Side-chain changes in a nanobody against a bacterial DUF3791 protein

The target is a bacterial DUF3791 domain-containing protein: MNLDITNENLYLLLPGKVSRVAQIYAHEHHVTLIEALRCFYHSDTYKRLADESTKLWHYGPVALYQELVDELKQRGSE

The starting binder is a nanobody (VHH): EVQLLESGGGEVQPGGSLRLSCAASGFTFSSYYMSWYRQAPGKQREWVSTILSRGTTFYAESVKGRFTISRDNAKNTLYLQMSSLRAEDTAVYYCAAIRRLSFGYDEFFPEYIDYWGQGTLVTVKP

Predicted complex (target, then binder):
Amino acid sequence: MNLDITNENLYLLLPGKVSRVAQIYAHEHHVTLIEALRCFYHSDTYKRLADESTKLWHYGPVALYQELVDELKQRGSE
Amino acid sequence: EVQLLESGGGEVQPGGSLRLSCAASGFTFSSYYMSWYRQAPGKQREWVSTILSRGTTFYAESVKGRFTISRDNAKNTLYLQMSSLRAEDTAVYYCAAIRRLSFGYDEFFPEYIDYWGQGTLVTVKP
Repeated sequence: MNLDITNENLYLLLPGKVSRVAQIYAHEHHVTLIEALRCFYHSDTYKRLADESTKLWHYGPVALYQELVDELKQRGSE
Repeated sequence: EVQLLESGGGEVQPGGSLRLSCAASGFTFSSYYMSWYRQAPGKQREWVSTILSRGTTFYAESVKGRFTISRDNAKNTLYLQMSSLRAEDTAVYYCAAIRRLSFGYDEFFPEYIDYWGQGTLVTVKP
């Protein structure tokens, strides 16, 4: 990406990252891609990814997947 | 005590095949990401391949289509099937275990590794 990322253009990256994370999640947890997408879109991890100031858009899909799984484990223990 | 014990290295002609194995003990194998790294003489250790807990795989561009990583969680064993070997594949190959990424990058930098094996030498003759 040759583009500086701002709050105004971050949306261009999100579909690709979301797709990759959901594919990993679906395969690793034996759920459908639609279930994985719903899970990720409703997560605080996605909300942080969608906020440029958090800088999570620098994370690759495995790292974002790890954030999602860590968040879900915390929710399960709460 | 954690142990990662590699085997299967050796000498092979160009175009040949080898299968590396890594026997793991002392940790919950099925909950770790497992990787292969390699280090050629005089070079930095480089990432080869990673497999996630349930089998999602990633490969360095230099080995895609020629190497296949796999794991058997029931046997606590990691594998690397290497085919179409080339002289540049000559290196010591290391088994590695990653519980989690410390900095959130996908590049599988060696700094993320929790445990290393001792390595097994693969030599592809000229």

All structures and effects on binding described here come from computation, not from measurement. Residues are numbered sequentially along each chain, not by an antibody scheme.

The site has two parts: a target helix bearing His27 and Glu28, followed by His30 in a loop, and a stretch running from loop residues Tyr59 and Gly60 into a helix bearing Val62, Ala63, Gln66 and Asp70. The binder's CDR2 surrounds target Glu28 with hydrogen bonds, while CDR3 lies along the second stretch, where binder Arg100 forms a salt bridge with target Asp70. Each candidate is made from, and compared with, the best design so far, called the parent.

1. Phe108Leu replaces a CDR3 ring that only grazes target Val62. The change is expected to hurt. No reliable pose emerges, and so light a contact does not explain the preference for phenylalanine.

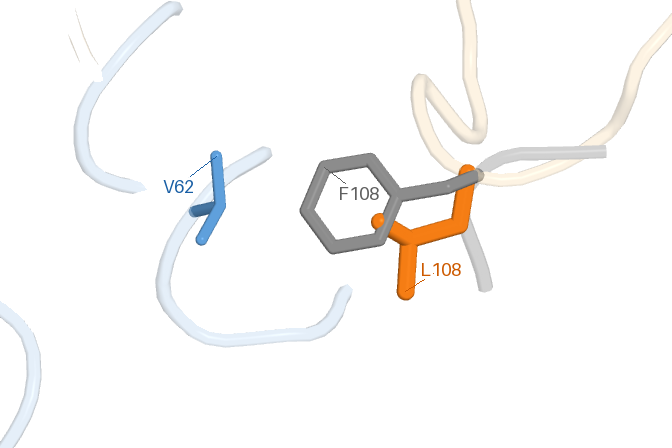
Phe108Leu laid onto the parent's pose, with the old side chain gray, the new one orange and target Val62 blue. Only one of the repeated predictions is pictured each time, with dashes for its possible hydrogen bonds; the text follows the consensus of the predictions, so the two can differ.

2. Phe108Tyr keeps that ring beside target Val62 and adds a hydroxyl. This too is expected to hurt, and the binder's placement is uncertain. Since neither leucine nor tyrosine substitutes well, Phe108 may help shape the loop.

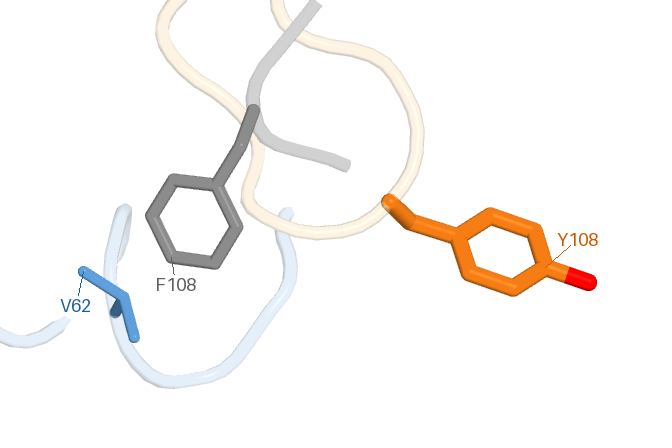
Phe108Tyr overlaid on the parent's pose, beside target Val62.

3. Arg54Asn shortens a CDR2 residue that rests against target Glu28, bonds to it through the backbone and also hydrogen-bonds to target His30. The expected effect is to hurt binding. Asparagine may not reach His30, but there is no dependable pose in which to check.

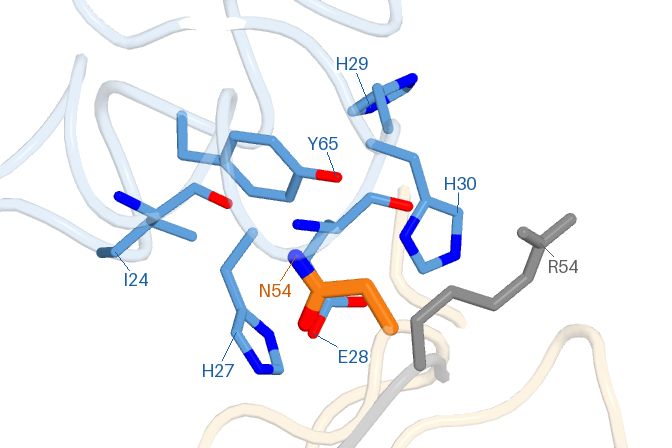
Arg54Asn on the parent's pose, with target residues including His27, Glu28 and His30.

4. Gly104Glu adds an acidic side chain where CDR3 skims target Tyr59, Gly60 and Ala63. It is expected to hurt, leaving the complex poorly defined. Glycine's small size or backbone freedom may matter here.

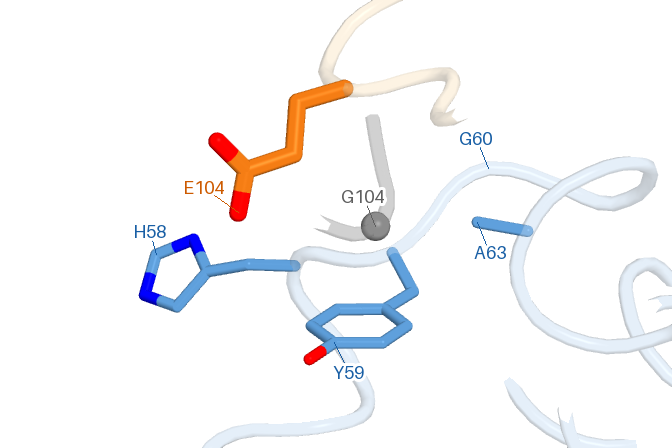
Gly104Glu superimposed on the parent's pose, near target His58, Tyr59, Gly60 and Ala63.

5. Tyr33Phe/Phe58His alters two binder rings: Tyr33 in CDR1 brushes target Val62, Tyr65 and Gln66, and Phe58 in CDR2 leans on Val62. Together the changes are expected to hurt. The new contacts cannot be read with confidence. Histidine may be too polar a neighbour for valine, though the missing tyrosine hydroxyl could equally be responsible.

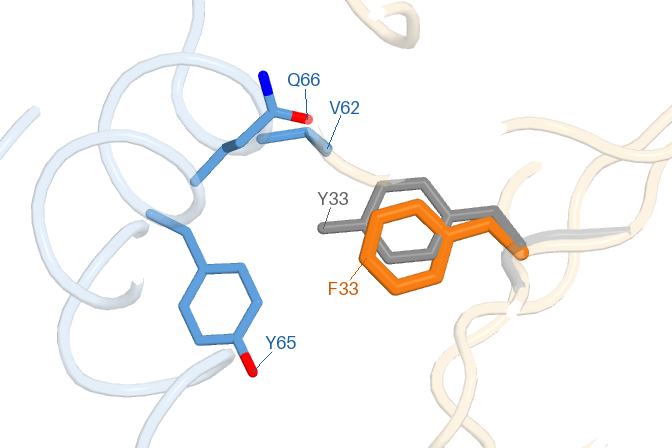
Tyr33Phe on the parent's pose, with target Val62, Tyr65 and Gln66.

6. Leu52Val trims a CDR2 side chain that lies against target Glu28. Trimming it is expected to hurt, and no convincing pose results. Valine is shorter and branches nearer the backbone, so it may fill this space less well.

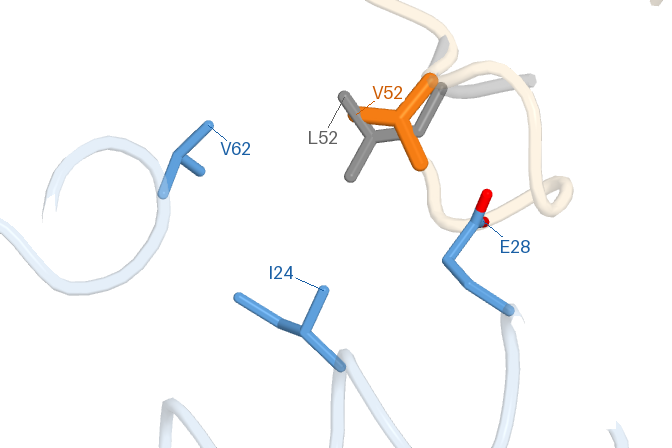
Leu52Val laid onto the parent's pose, among target Ile24, Glu28 and Val62.

7. Arg54Lys/Arg100Ser replaces two binder arginines, the first contacting target Glu28 and His30, the second paired with target Asp70. This combination is expected to hurt. Its pose is unresolved; serine cannot form the salt bridge, which is a plausible cost, but the lysine may also contribute.

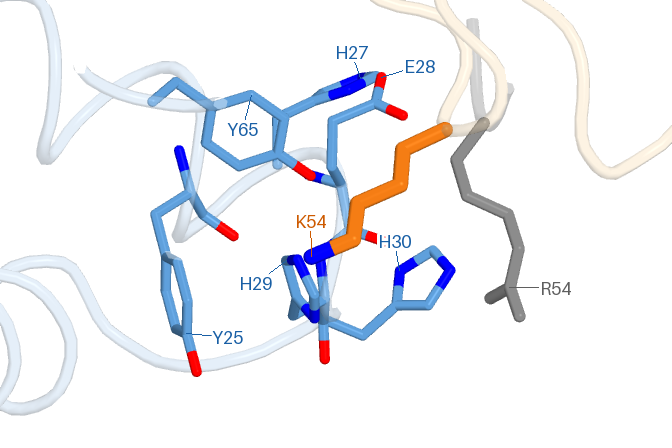
Arg54Lys overlaid on the parent's pose, with target residues including His27, Glu28 and His30.

8. Arg54Tyr/Leu101Phe puts rings into both halves of the interface. Binder Arg54 meets target Glu28 and His30, while Leu101 in CDR3 sits against target Val62 and Gln66 and makes a backbone hydrogen bond to the latter. The pair is expected to hurt. Either ring might fit awkwardly, although the model is too uncertain to show it.

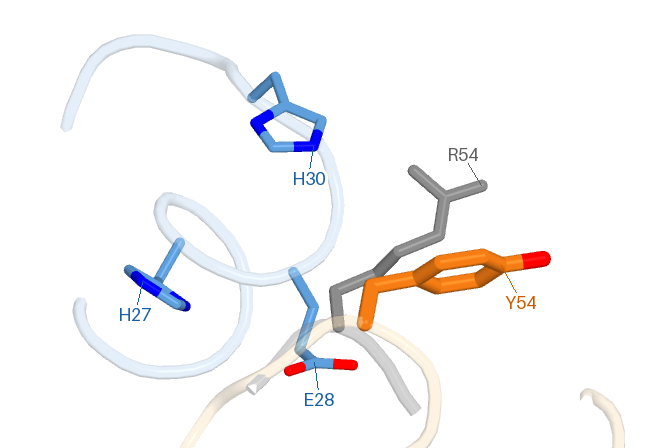
Arg54Tyr with target His27, Glu28 and His30.

9. Arg54Ser/Leu101Val shrinks the same two residues, one facing target Glu28 and His30, the other target Val62 and Gln66. These changes are expected to hurt, so the starting design remains the parent. With no trustworthy pose, the contacts offer no explanation.

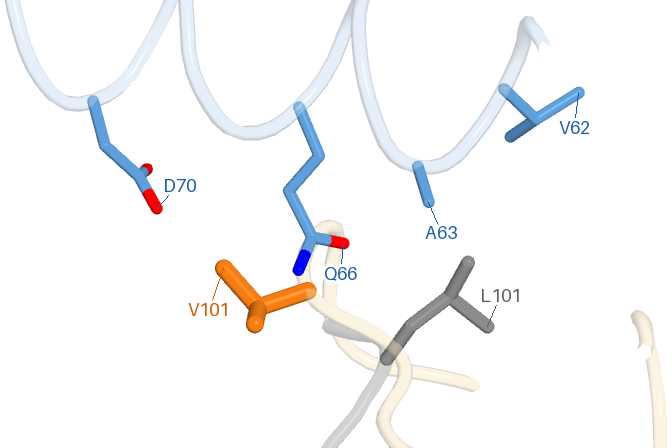
Leu101Val on the parent's pose, near target Val62, Ala63, Gln66 and Asp70.

10. Leu101Pro/Gly104Asp changes the leucine lying on target Val62 and Gln66 and the glycine skirting target Tyr59, Gly60 and Ala63. The expectation is that they hurt. No settled pose is found. Both restrict the backbone, so either could distort CDR3, and both acids tried at position 104 now belong to poorer candidates.

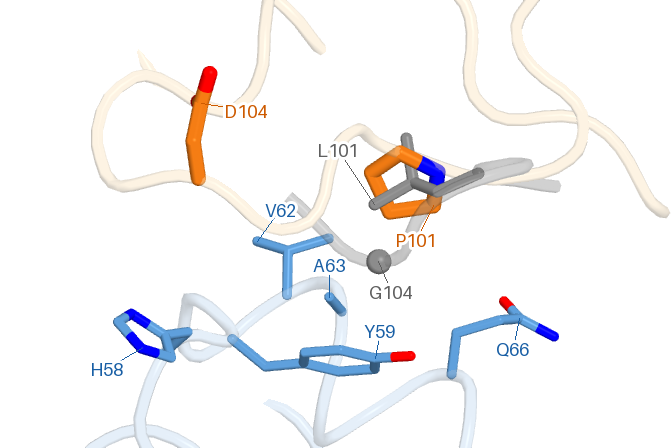
Leu101Pro/Gly104Asp with target His58, Tyr59, Val62, Ala63 and Gln66.

11. Arg54Ala/Leu101Val again shrinks the arginine at target Glu28 and His30 and the leucine at target Val62 and Gln66. The pair is expected to help, and this candidate becomes the parent. Ala54 gives up His30 but retains its packing and backbone bond with Glu28. Val101 nestles against target Val62 and Ala63, keeping the backbone bond to Gln66. Elsewhere, binder Thr56 gains packing against Glu28, and binder Asp106 loses its packing against target Gly60 and Pro61. Candidate 9 differs only in having serine at 54, so alanine is preferred there alongside Val101, perhaps because a small nonpolar group fits better. The gain over the old parent cannot be assigned to either change alone.

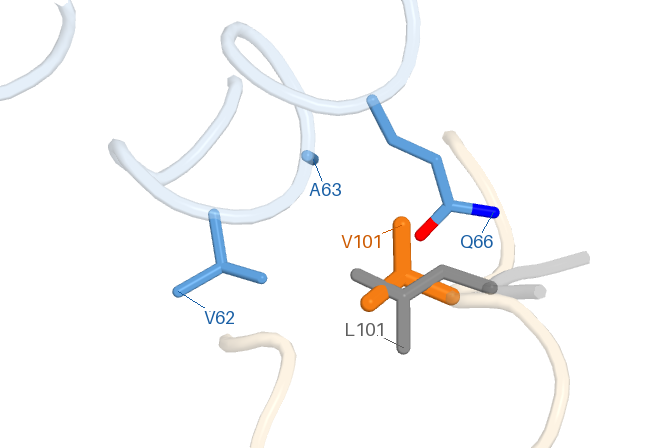
Leu101Val with target Val62, Ala63 and Gln66.

12. Ser53Leu/Phe103Leu replaces a CDR2 serine whose backbone bonds to target Glu28 and a CDR3 ring resting on target Tyr59. Both are carried forward, as together they are expected to help. Leu53 preserves the backbone bond, Leu103 only brushes target Tyr59 and Ala63, and binder Leu52 gains contact with target Val62. A better-seated CDR2 is one possible reason, but neither change is tested separately.

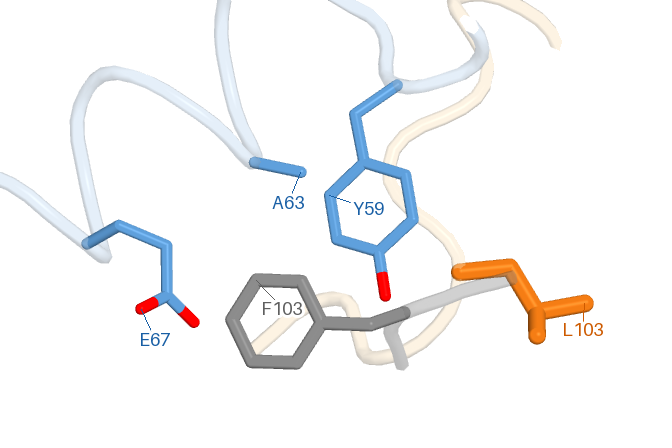
Phe103Leu with target Tyr59, Ala63 and Glu67.

13. Phe109Ala removes a CDR3 ring that has no consistent contact with the target. Its removal is expected to help, giving a new parent. Alanine makes no lasting contact either, so the interface does not explain the gain. An effect on loop shape is possible.

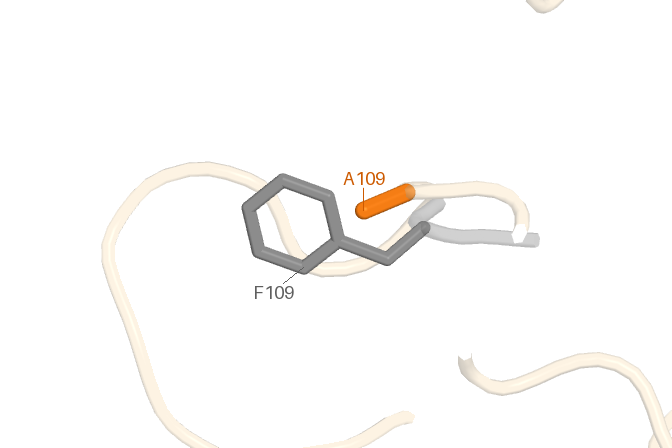
Phe109Ala, with no target residue near enough to be drawn.

14. Leu103Lys puts a charge on a residue that, in the current parent's model, lies against target Tyr59. The change is expected to help and is kept. Lysine still rests on Tyr59, so the contacts show no clear cause. Its hydrocarbon stem may supply the packing while its charged tip suits the solvent or the neighbourhood of target Glu67, though no salt bridge is seen.

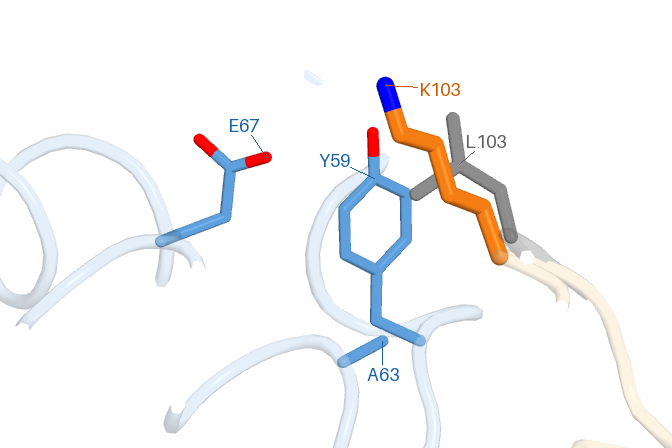
Leu103Lys with target Tyr59, Ala63 and Glu67.

15. Ala54Arg/Val101Pro restores arginine beside target Glu28 and replaces the valine that touches target Val62 and Ala63 and bonds to Gln66. This is expected to hurt, and the parent stands. Arg54 keeps the Glu28 contacts without regaining target His30. Pro101 touches Val62, Ala63 and Gln66 but loses the backbone bond, as might be anticipated for a residue with no amide hydrogen. Binder Tyr33 also loses its packing against Gln66. These losses may outweigh a new backbone bond from binder Gly104 to target Gly60 and packing of binder Phe108 against Val62, although the arginine could share the blame.

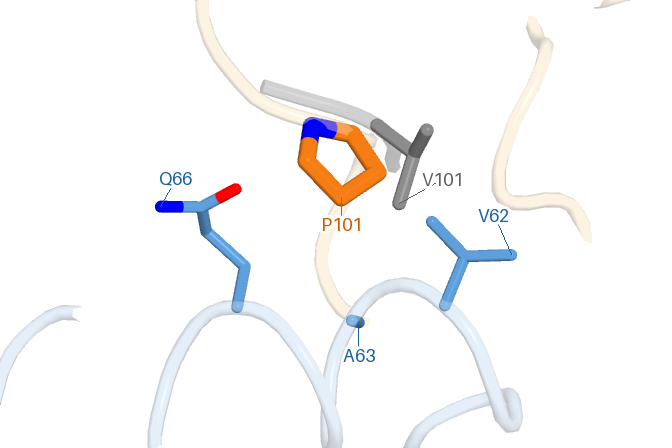
Val101Pro with target Val62, Ala63 and Gln66.

16. Tyr33Trp enlarges the CDR1 ring, which in this parent presses on target Val62 and Gln66 and hydrogen-bonds to Gln66. The larger ring is expected to hurt. Tryptophan adds contact with target Tyr65 but loses the hydrogen bond. Binder Gly104 and Tyr105 gain backbone bonds to target Gly60 and His58, respectively, and binder Phe108 settles against Val62, apparently without compensating. The tyrosine hydroxyl may be what matters, which would also fit candidate 5.

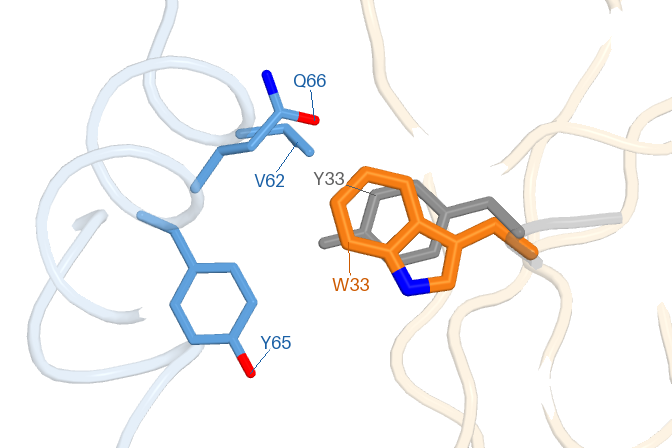
Tyr33Trp with target Val62, Tyr65 and Gln66.

17. Ala54Leu enlarges the CDR2 residue that touches target Glu28 and bonds to it through the backbone. It is expected to hurt, so alanine stays. Leucine makes the same contacts, leaving the loss unexplained; its extra nonpolar bulk may simply find no partner.

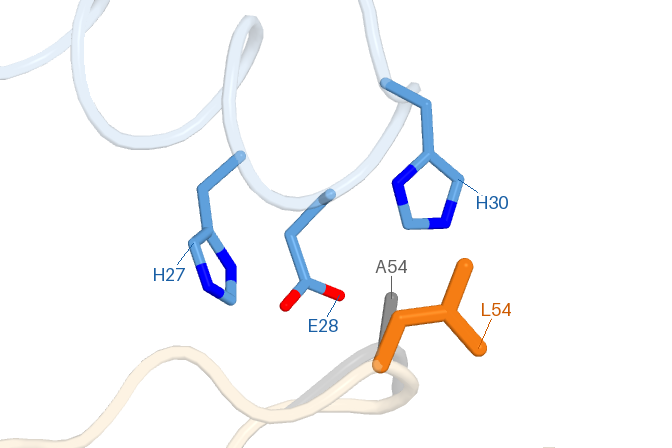
Ala54Leu with target His27, Glu28 and His30.

The best design overall is candidate 14, which carries Ser53Leu/Arg54Ala/Leu101Val/Phe103Lys/Phe109Ala. It is predicted to be far better than the start, and its interface is modelled with confidence.

Its sequence is: EVQLLESGGGEVQPGGSLRLSCAASGFTFSSYYMSWYRQAPGKQREWVSTILLAGTTFYAESVKGRFTISRDNAKNTLYLQMSSLRAEDTAVYYCAAIRRVSKGYDEFAPEYIDYWGQGTLVTVKP

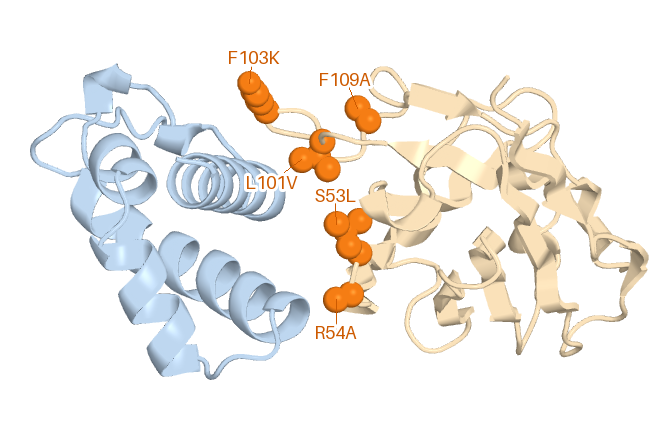
The whole final complex, with the target pale blue, the binder pale orange and the side chains that differ from the start as orange spheres.

Against this target, the predictions favor a binder that holds target Glu28 with the backbone of CDR2 residues 53 to 56, supported by Leu52 and by hydrogen bonds from Thr56 to target His27 and Glu28. Alanine is the preferred residue at binder position 54, at least alongside Val101. Around target Val62, they favor nonpolar packing from binder Tyr33, Phe58 and Val101, with target Gln66 hydrogen-bonded to Tyr33 and to the backbone of binder Arg99 and Val101.

In the rest of CDR3, the favored design pairs positive Arg100 with target Glu67 and Asp70 and rests Lys103 on target Tyr59. An acidic residue bonds to the backbone of target Val62 and Ala63, a role filled by binder Asp106 in the starting model and Glu107 in the final one. Glycine at 104, phenylalanine at 108 and alanine at 109 are preferred over the alternatives tried. The predictions argue against shortening Leu52 to valine and against leucine at 54, tryptophan at 33 or an acid at 104. Losing Arg100, making position 58 polar and placing proline or a ring at 101 also look unfavorable, though that evidence comes only from paired changes.